# A minibinder against the strand and helix surface of FolM

A phenylalanine on a helix, with an arginine one turn away, is the landmark of this site on FolM, a dihydrofolate reductase from Enterobacterales. The binder is a 69-residue miniprotein. All structures and binding effects described here come from computation, and none has been measured at the bench.

Target sequence: MEHHNSAPVLITGGARRIGLALARSFLQRDIPVIIAYRSDYPALNELKSLGATCIQGDFSTHDGIYRFADRVRQAAPKLRAVIHNASAWLAESAEVPPEQIMAAMLQIHVYTPYLLNQLLEPCLLGQGRQAQILST

Starting binder: QSSVSIISDDDDDDLEELLAEAETPGIVSIIPQSEDEFTLEFYNVETGDTRYATLTIDDDDDFEFELDN

Predicted complex (target, then binder):
């Protein structure tokens, strides 16, 4: 029997190139999508019209990451997958002073996906564990 | 009118494979290597295993996906 999984896929920076193609493909297959974005841009309007849920987040700070994860959990307590498109996020960043470049790169490319994974992994594991606990 | 990033039959197969991997491992990281080349890291949240793939985008925005086996 085919299991219907209505939990959304979360894509960070999903409105640019690869993320946009993935989001469109999921939405065309009736898989719900949550798009993380920092600043509004035209491709978000297309994704919204296709039914995407767009949640603003600021991954340049730990507080921003925690608040974003909270909003995701409120919108979707279960997630089908998390796709990190960190390059799209950094490309949207304002110019970073030279003395802060390494910290900014580590924050966006290393810490953000790591912390998001820890905060959101229970939503991924809960799908499988809930089914196993119920012993269908 | 507008140009559409519609994937050819071959690109559709690659995208379907990518989507299946994303659903299986639970977490996907898209790591840029250059403007047109990306490493995809698939992390299976149940096993802790990691797999890698290369995604390349050509001049016509067609995707080429190769899962590391």
């Amino acid at each position: 029997m085919e299991h219907h999984n209505s939990a959304p896929v979360l894509i960070t920076g999903g409105a640019r190139r690869i993320g946009l193609a993935l989001a469109r493909s999921f939405l065309q297959r009736d898989i719900p999508v949550i798009i993380a974005y920092r600043s509004d841009y035209p491709a978000l309007n297309e994704l919204k019209s296709l039914g995407a849920t767009c949640i603003q987040g600021d991954f340049s700070t730990h507080d921003g990451i925690y608040r974003f994860a909270d909003r995701v959990r409120q919108a979707a307590p279960k997630l089908r997958a998390v796709i990190h498109n960190a390059s799209a996020w950094l490309a949207e960043s304002a110019e970073v002073p030279p003395e802060q470049i390494m910290a900014a790169m580590l924050q966006i490319h290393v810490y953000t996906p790591y912390l998001l994974n820890q905060l959101l992994e229970p939503c991924l594991l809960g799908q499988g564990r809930q089914a196993q606990i119920l012993s269908t | 009118q507008s140009s559409v990033s519609i994937i050819s039959d071959d690109d559709d197969d690659d995208l379907e494979e990518l989507l299946a991997e994303a659903e299986t491992p639970g977490i996907v990281s898209i790591i840029p290597q250059s403007e047109d080349e990306f490493t995809l890291e698939f992390y299976n949240v149940e096993t802790g295993d990691t797999r890698y793939a290369t995604l390349t985008i050509d001049d016509d925005d067609d995707f080429e996906f190769e899962l590391d086996n």

That landmark is target Phe26, and its neighbor is Arg29. The binder's helix lies against this pair, while its first strand makes backbone hydrogen bonds with target Val82 and His84. Side chains from its other strands gather around target Ile18 and Ala21. Each trial modifies the parent, meaning the best design so far, and is compared with it. Replacements always refer to the binder.

## The sheet facing target Ile18

Trial 1, Leu55Trp, is predicted to diminish binding. The leucine in the binder's third strand rests against target Ile18, but with tryptophan the binder cannot be placed reliably. The indole may be too bulky here, and the parent stays.

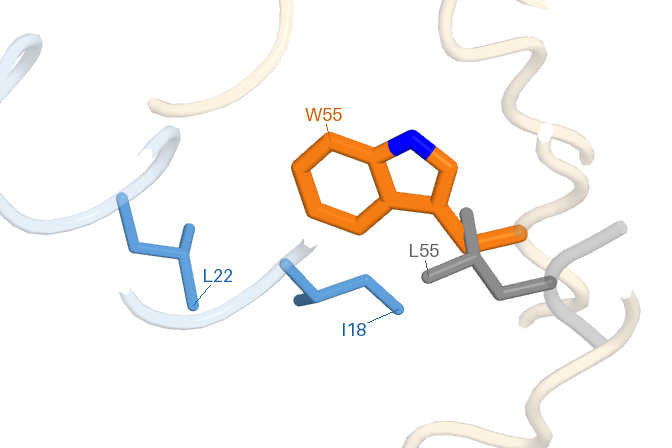
Leu55Trp near target Ile18 and Leu22, with the old side chain gray, the new one orange and target residues blue. In every panel, a dashed line is a polar contact in that particular model; the discussion ignores those that don't recur across predictions.

With Phe38Ile in trial 2, computed binding goes down. This second-strand ring also meets target Ile18, and again the variant gives no dependable complex. A smaller, branched side chain presumably cannot fill the ring's space, so phenylalanine is kept.

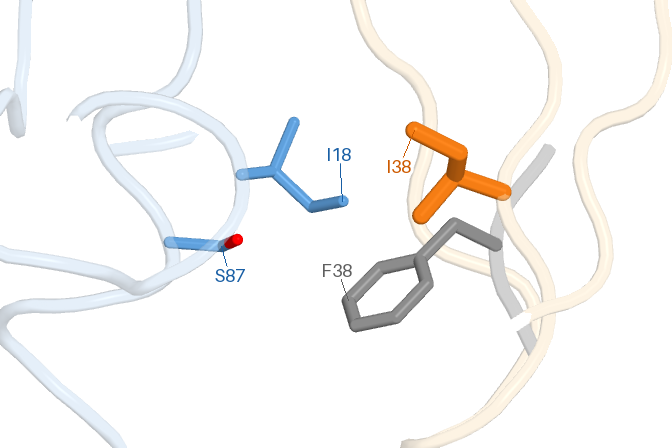
Phe38Ile with target Ile18 and Ser87.

## The helix against target Phe26

Trial 3 brings Ala22Leu, and the modelled interaction gets stronger. The alanine only grazes target Ala81, whereas leucine reaches Phe26 and hydrogen-bonds to Arg80 through the backbone. The binder resettles, bringing its Leu15 against target Arg29, its Leu18 against Phe26 and its Asp58 into a backbone hydrogen bond with Arg17. Better nonpolar cover for the target's ring is a likely reason for the gain. This design becomes the parent.

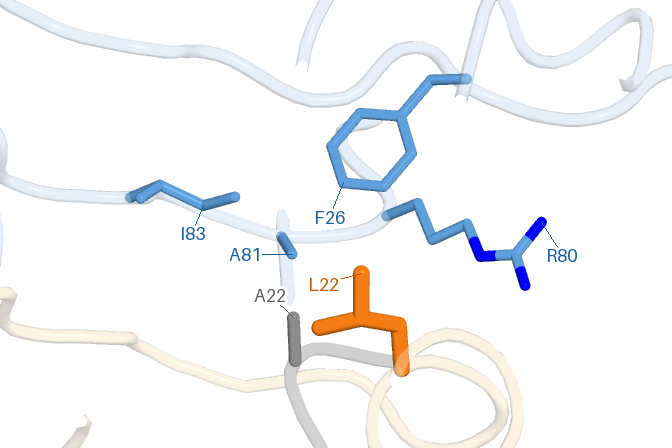
Ala22Leu among target Phe26, Arg80, Ala81 and Ile83.

Leu19Tyr, in trial 4, leaves computed binding essentially unchanged. Tyrosine keeps the leucine's contact with target Phe26 and trades Ile31 for Arg29. Meanwhile binder Leu15 leaves target Ser25 and Arg29, and binder Ile57 leaves Ile18. The replacement is not adopted.

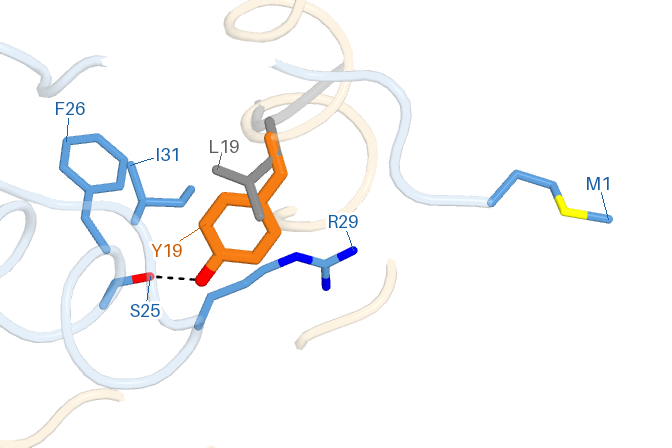
Leu19Tyr with target Ser25, Phe26, Arg29 and Ile31.

Trial 5, Leu15Met + Leu19Tyr + Phe63Leu, is predicted to boost binding. Tyrosine now hydrogen-bonds to target Ser25 and touches Phe26, Arg29 and Ile31 together, while Met15 only brushes Ser25, giving up the leucine's closer contacts. In the fourth strand, Phe63 scarcely reaches Ser25, but Leu63 sits against target Ala21 and Leu22. Binder Leu55 also gains target Leu22, although the backbone bond to Arg80 goes. Tyrosine alone gave no gain, so the credit belongs to the combination, and all three pass into the new parent.

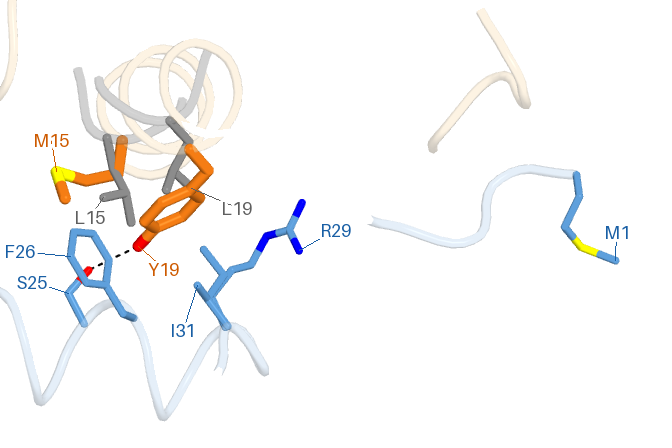
Leu19Tyr and Leu15Met beside target Ser25, Phe26, Arg29 and Ile31.

## The paired strand and the neighboring helix

In trial 6, Val28Ser makes the modelled interaction much weaker. Valine bonds through its backbone to target Val82 and His84 and lays its side chain against Ile83. Serine yields no trustworthy arrangement and is dropped. It probably offers both too little nonpolar surface and less preference for a strand.

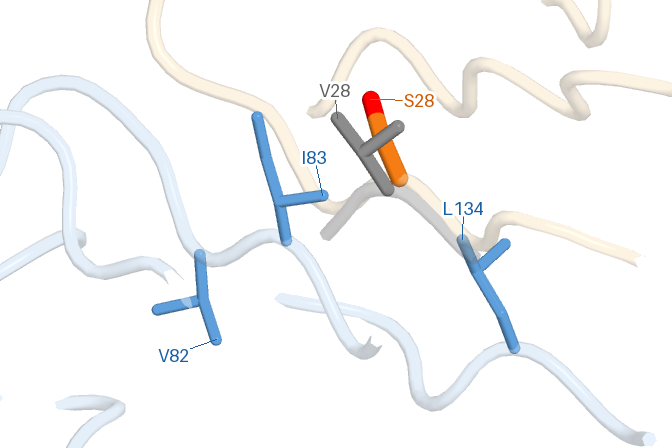
Val28Ser near target Val82 and Ile83.

Computed binding falls sharply with Leu18Ile in trial 7. Leucine touches target Phe26, whereas its isomer makes no lasting contact. Binder Leu55 and Leu63 both lose target Leu22, despite a restored backbone bond to Arg80 and a contact between binder Ile30 and target Ile18. Shape seems to matter, since isoleucine branches close to the backbone and suits a helix less well. Leucine stays.

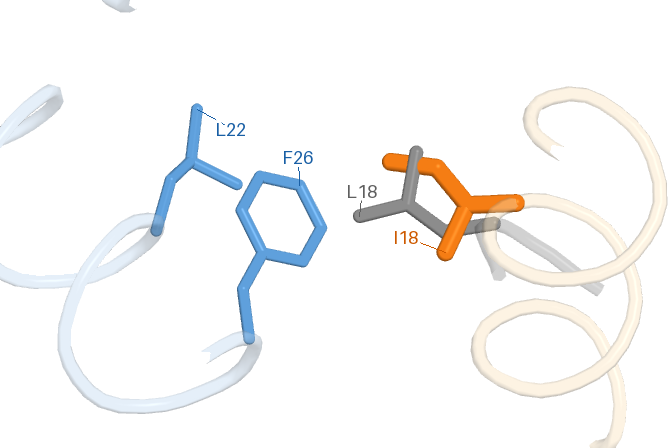
Leu18Ile with target Leu22 and Phe26.

Leu22Ser, in trial 8, is predicted to diminish binding greatly. Serine still touches target Phe26 but loses the leucine's contact with Arg80, and binder Tyr19 makes extra contacts with Ser25. Like the original alanine, serine is probably too small to fill this space, and it is not retained.

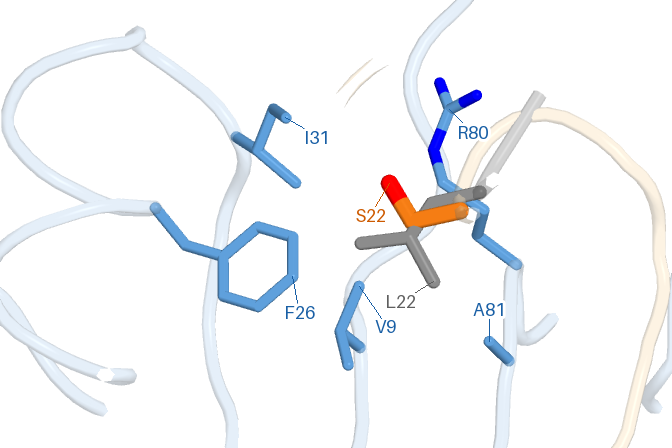
Leu22Ser among target Val9, Phe26, Ile31, Arg80 and Ala81.

Trial 9 introduces Gly26Leu at the start of the paired strand, and computed binding drops steeply. Leucine keeps the glycine's backbone bond to target Val82 and adds one to Arg80. Farther away, binder Val4 and Ile6 reach the target helix, but binder Leu18 loses Phe26, Val45 loses Leu124 and Leu55 loses target Leu22. The disturbed nonpolar contacts may outweigh the additions, so the parent stands.

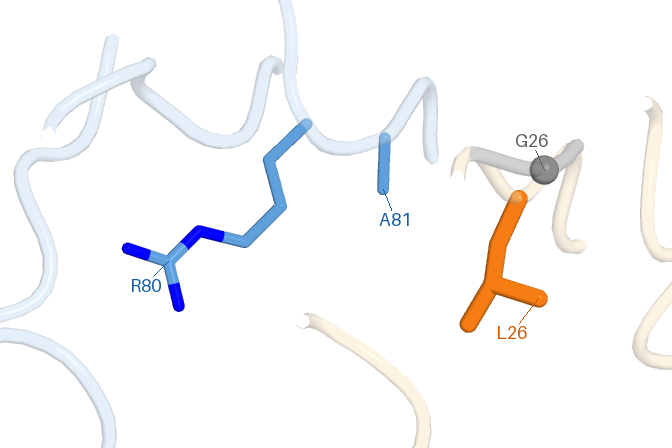
Gly26Leu beside target Arg80 and Ala81.

## Around target Arg29 and Phe26

The modelled interaction weakens in trial 10, with Glu16Arg. Glutamate forms a salt bridge with target Arg29, while arginine, bearing the same charge as that partner, finds no stable contact. Binder Asp10 takes up a bridge to Arg29 but apparently does not compensate. Glutamate remains.

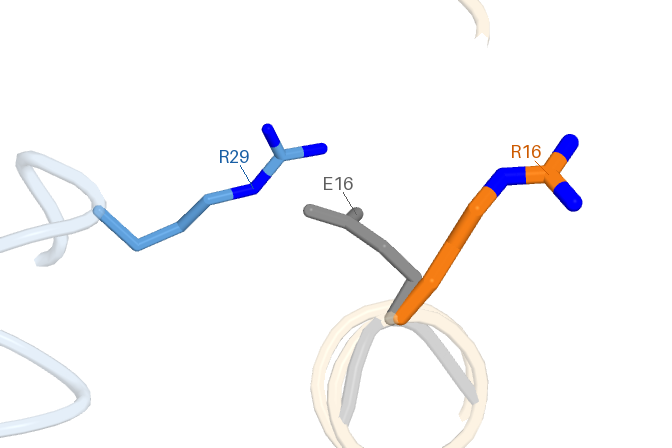
Glu16Arg opposite target Arg29.

Trial 11, Leu18Gln + Leu22Ile + Glu46Asp, is predicted to diminish binding severely. Gln18 loses target Phe26, and Ile22 merely skims Phe26, Ala81 and Ile83. Loop residue 46 is marginal with either acid. The binder moves, losing the Glu16 salt bridge and the Tyr19 contacts with Ser25 and Phe26, while its Val4 reaches Phe26 and its Ile30 reaches Ile18. Erosion of the cluster around the ring is a plausible cause, though no single replacement can be blamed. None is kept.

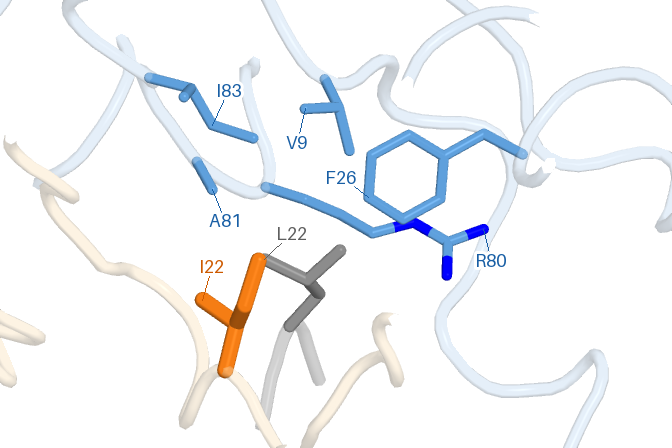
Leu22Ile with target Val9, Phe26, Arg80, Ala81 and Ile83.

With Tyr19Pro + Val28Ile + Glu46Leu in trial 12, computed binding goes far down. Proline loses all of the tyrosine's contacts, and the Glu16 bridge to target Arg29 disappears too. Ile28 preserves the valine's backbone bonds and Ile83 contact, while Leu46, like the glutamate, only grazes target Leu125. Proline lacks the amide hydrogen a helix needs and is the likeliest culprit, but it is not tested alone. The set is discarded.

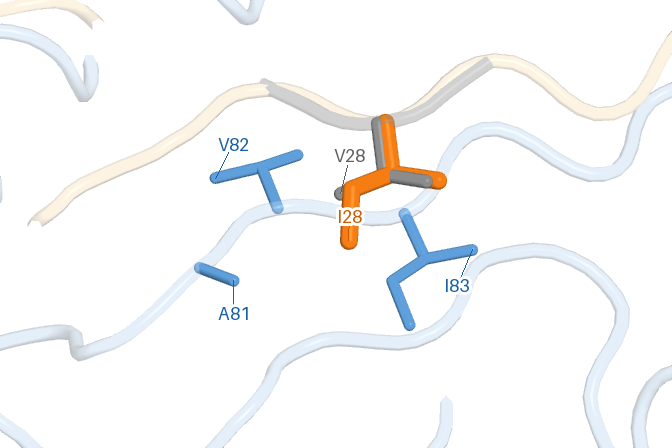
Val28Ile against target Ala81, Val82 and Ile83.

## The Arg17 loop, the strand and the helix edge

Asp36Gln, in trial 13, makes little difference to predicted binding. The aspartate's salt bridge with target Arg17 gives way to a glancing contact, which suggests that this charge pair contributes little. The parent keeps aspartate.

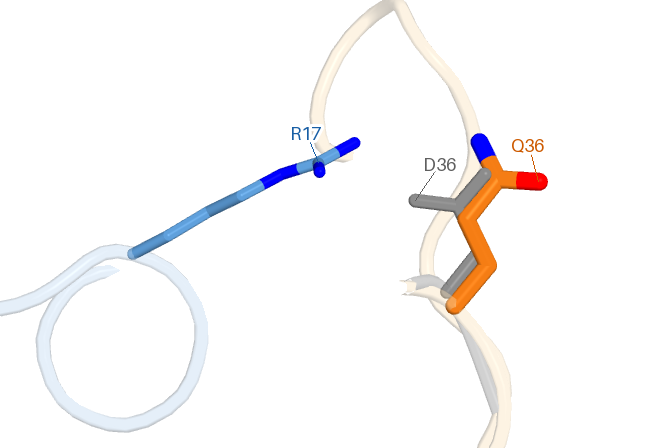
Asp36Gln near target Arg17.

In trial 14, Val28Asn leaves the modelled interaction far weaker. Asparagine retains both backbone bonds and the contact with target Ile83, but the binder sits differently. Its Leu18 and Tyr19 lose Phe26, and Tyr19 loses Ile31, although Tyr19 gains contact with Ser25 and binder Leu22 with target Leu22 and Ile83. Together with serine, this suggests that polar side chains suit position 28 poorly, even with the pairing intact. Valine stays.

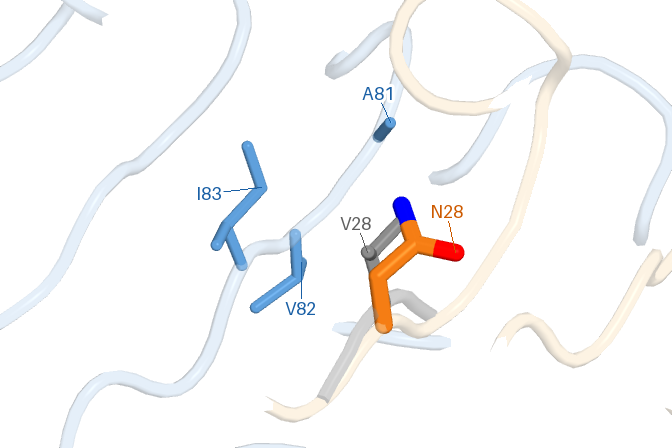
Val28Asn against target Ala81, Val82 and Ile83.

Computed binding holds level with Glu35Gln in trial 15. The parent's glutamate hardly reaches target Arg17, and glutamine makes a backbone hydrogen bond to it. Neither this bond nor the lost charge seems to count for much, and the replacement is not carried on.

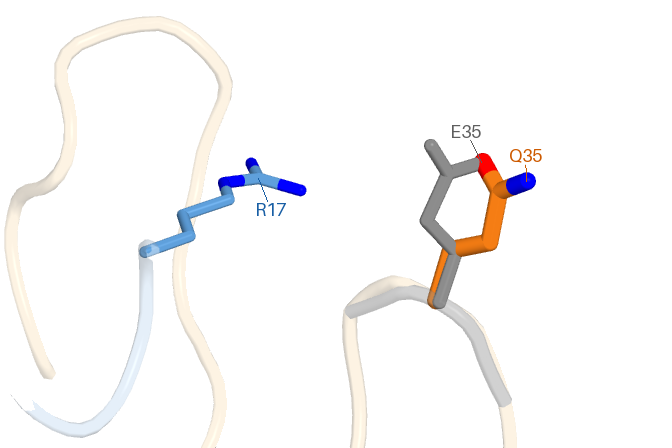
Glu35Gln near target Arg17.

Trial 16, Met15Phe, is predicted to diminish binding substantially. Methionine only brushes target Ser25, and phenylalanine has no persistent contact. Binder Leu55 loses target Leu22, and binder Asp58 loses its bond to Arg17. The local contacts do not explain so large an effect, though a rigid ring might disturb the seating of the helix. Methionine is retained.

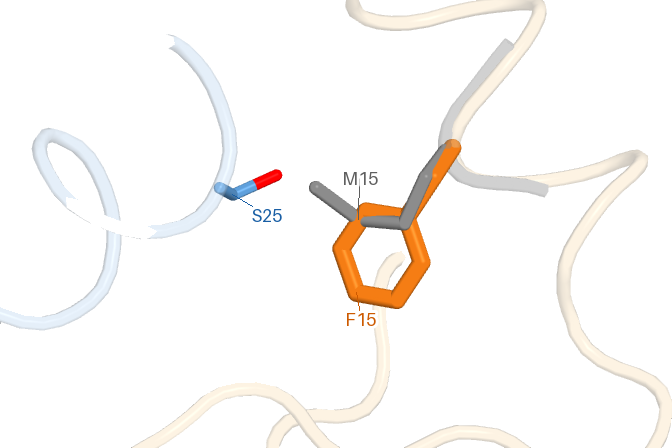
Met15Phe beside target Ser25.

## Along the paired strand

Asp13Glu + Glu21Gln + Val28Ile, in trial 17, leaves the modelled interaction much as it was. Helix positions 13 and 21 stay clear of the target, and isoleucine reproduces the valine's contacts with target Val82, Ile83 and His84. This apparent tolerance points away from Ile28 as the cause of the loss in trial 12. The parent is unchanged.

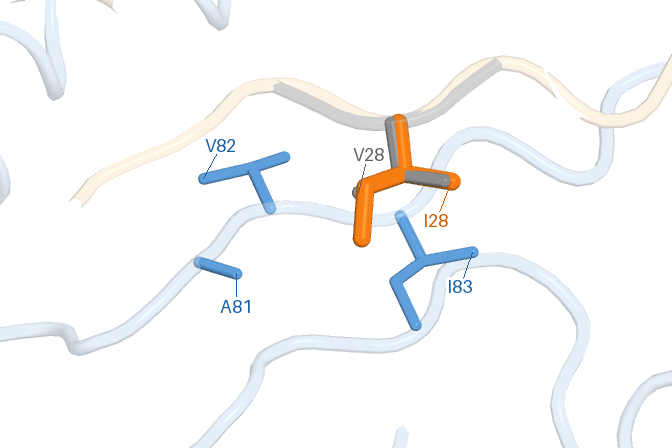
Val28Ile alongside target Ala81, Val82 and Ile83.

Computed binding goes up with Gly26Gln in trial 18. Glutamine makes the same backbone bond to target Val82 as glycine, so the contacts do not account for the gain. It may steady the strand by limiting flexibility, without the wider rearrangement seen with leucine. This becomes the parent.

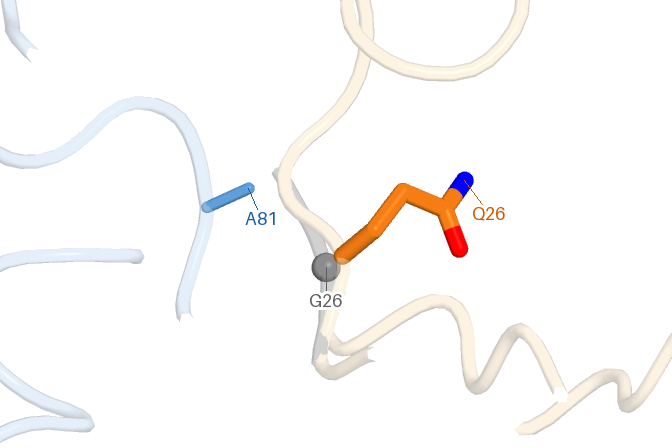
Gly26Gln next to target Ala81.

Trial 19, Val28Ile + Ser29Thr + Glu35Asp, has no appreciable effect on predicted binding. Isoleucine again stands in for valine, while positions 29 and 35 still only skirt target His84 and Arg17, respectively. A salt bridge between binder Asp61 and target Arg24 is lost. These conservative replacements are not adopted.

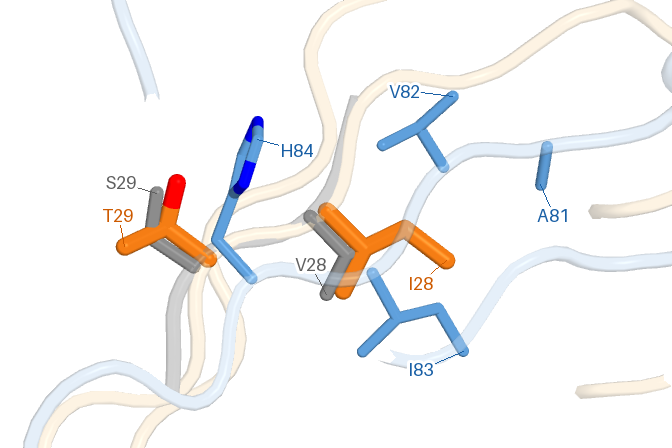
Val28Ile and Ser29Thr along target Ala81, Val82, Ile83 and His84.

## What the site favors

The best design is that of trial 18, carrying Leu15Met + Leu19Tyr + Ala22Leu + Gly26Gln + Phe63Leu. Its computed binding is far stronger than the starting binder's, and its interface is predicted with confidence.

Final binder: QSSVSIISDDDDDDMEELYAELETPQIVSIIPQSEDEFTLEFYNVETGDTRYATLTIDDDDDLEFELDN

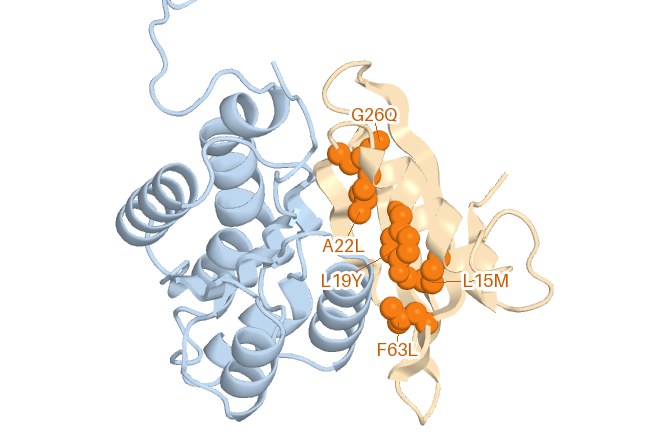
The whole final complex, with the target pale blue, the binder pale orange and side chains that differ from the start as orange spheres.

The predictions favor a strand paired with target Val82 and His84, with valine or isoleucine at binder position 28 against Ile83 and glutamine at position 26. Around target Phe26 they favor leucines at binder positions 18 and 22, plus Tyr19 when accompanied by Met15 and Leu63. Binder Phe38, Leu55, Ile57 and Leu63 supply nonpolar cover for target Ile18, Ala21 and Leu22. An acid at position 16 suits target Arg29, whereas the loop charges at 35 and 36 appear dispensable.

The predictions disfavor polar residues at binder position 28, small ones at 22, isoleucine at 18 or 38, leucine at 26, a positive charge at 16, and the large rings tried at 15 and 55. Proline at helix position 19 is also suspect. Across these models, an extra hydrogen bond seems to matter less than keeping the nonpolar clusters seated on either side of the paired strand.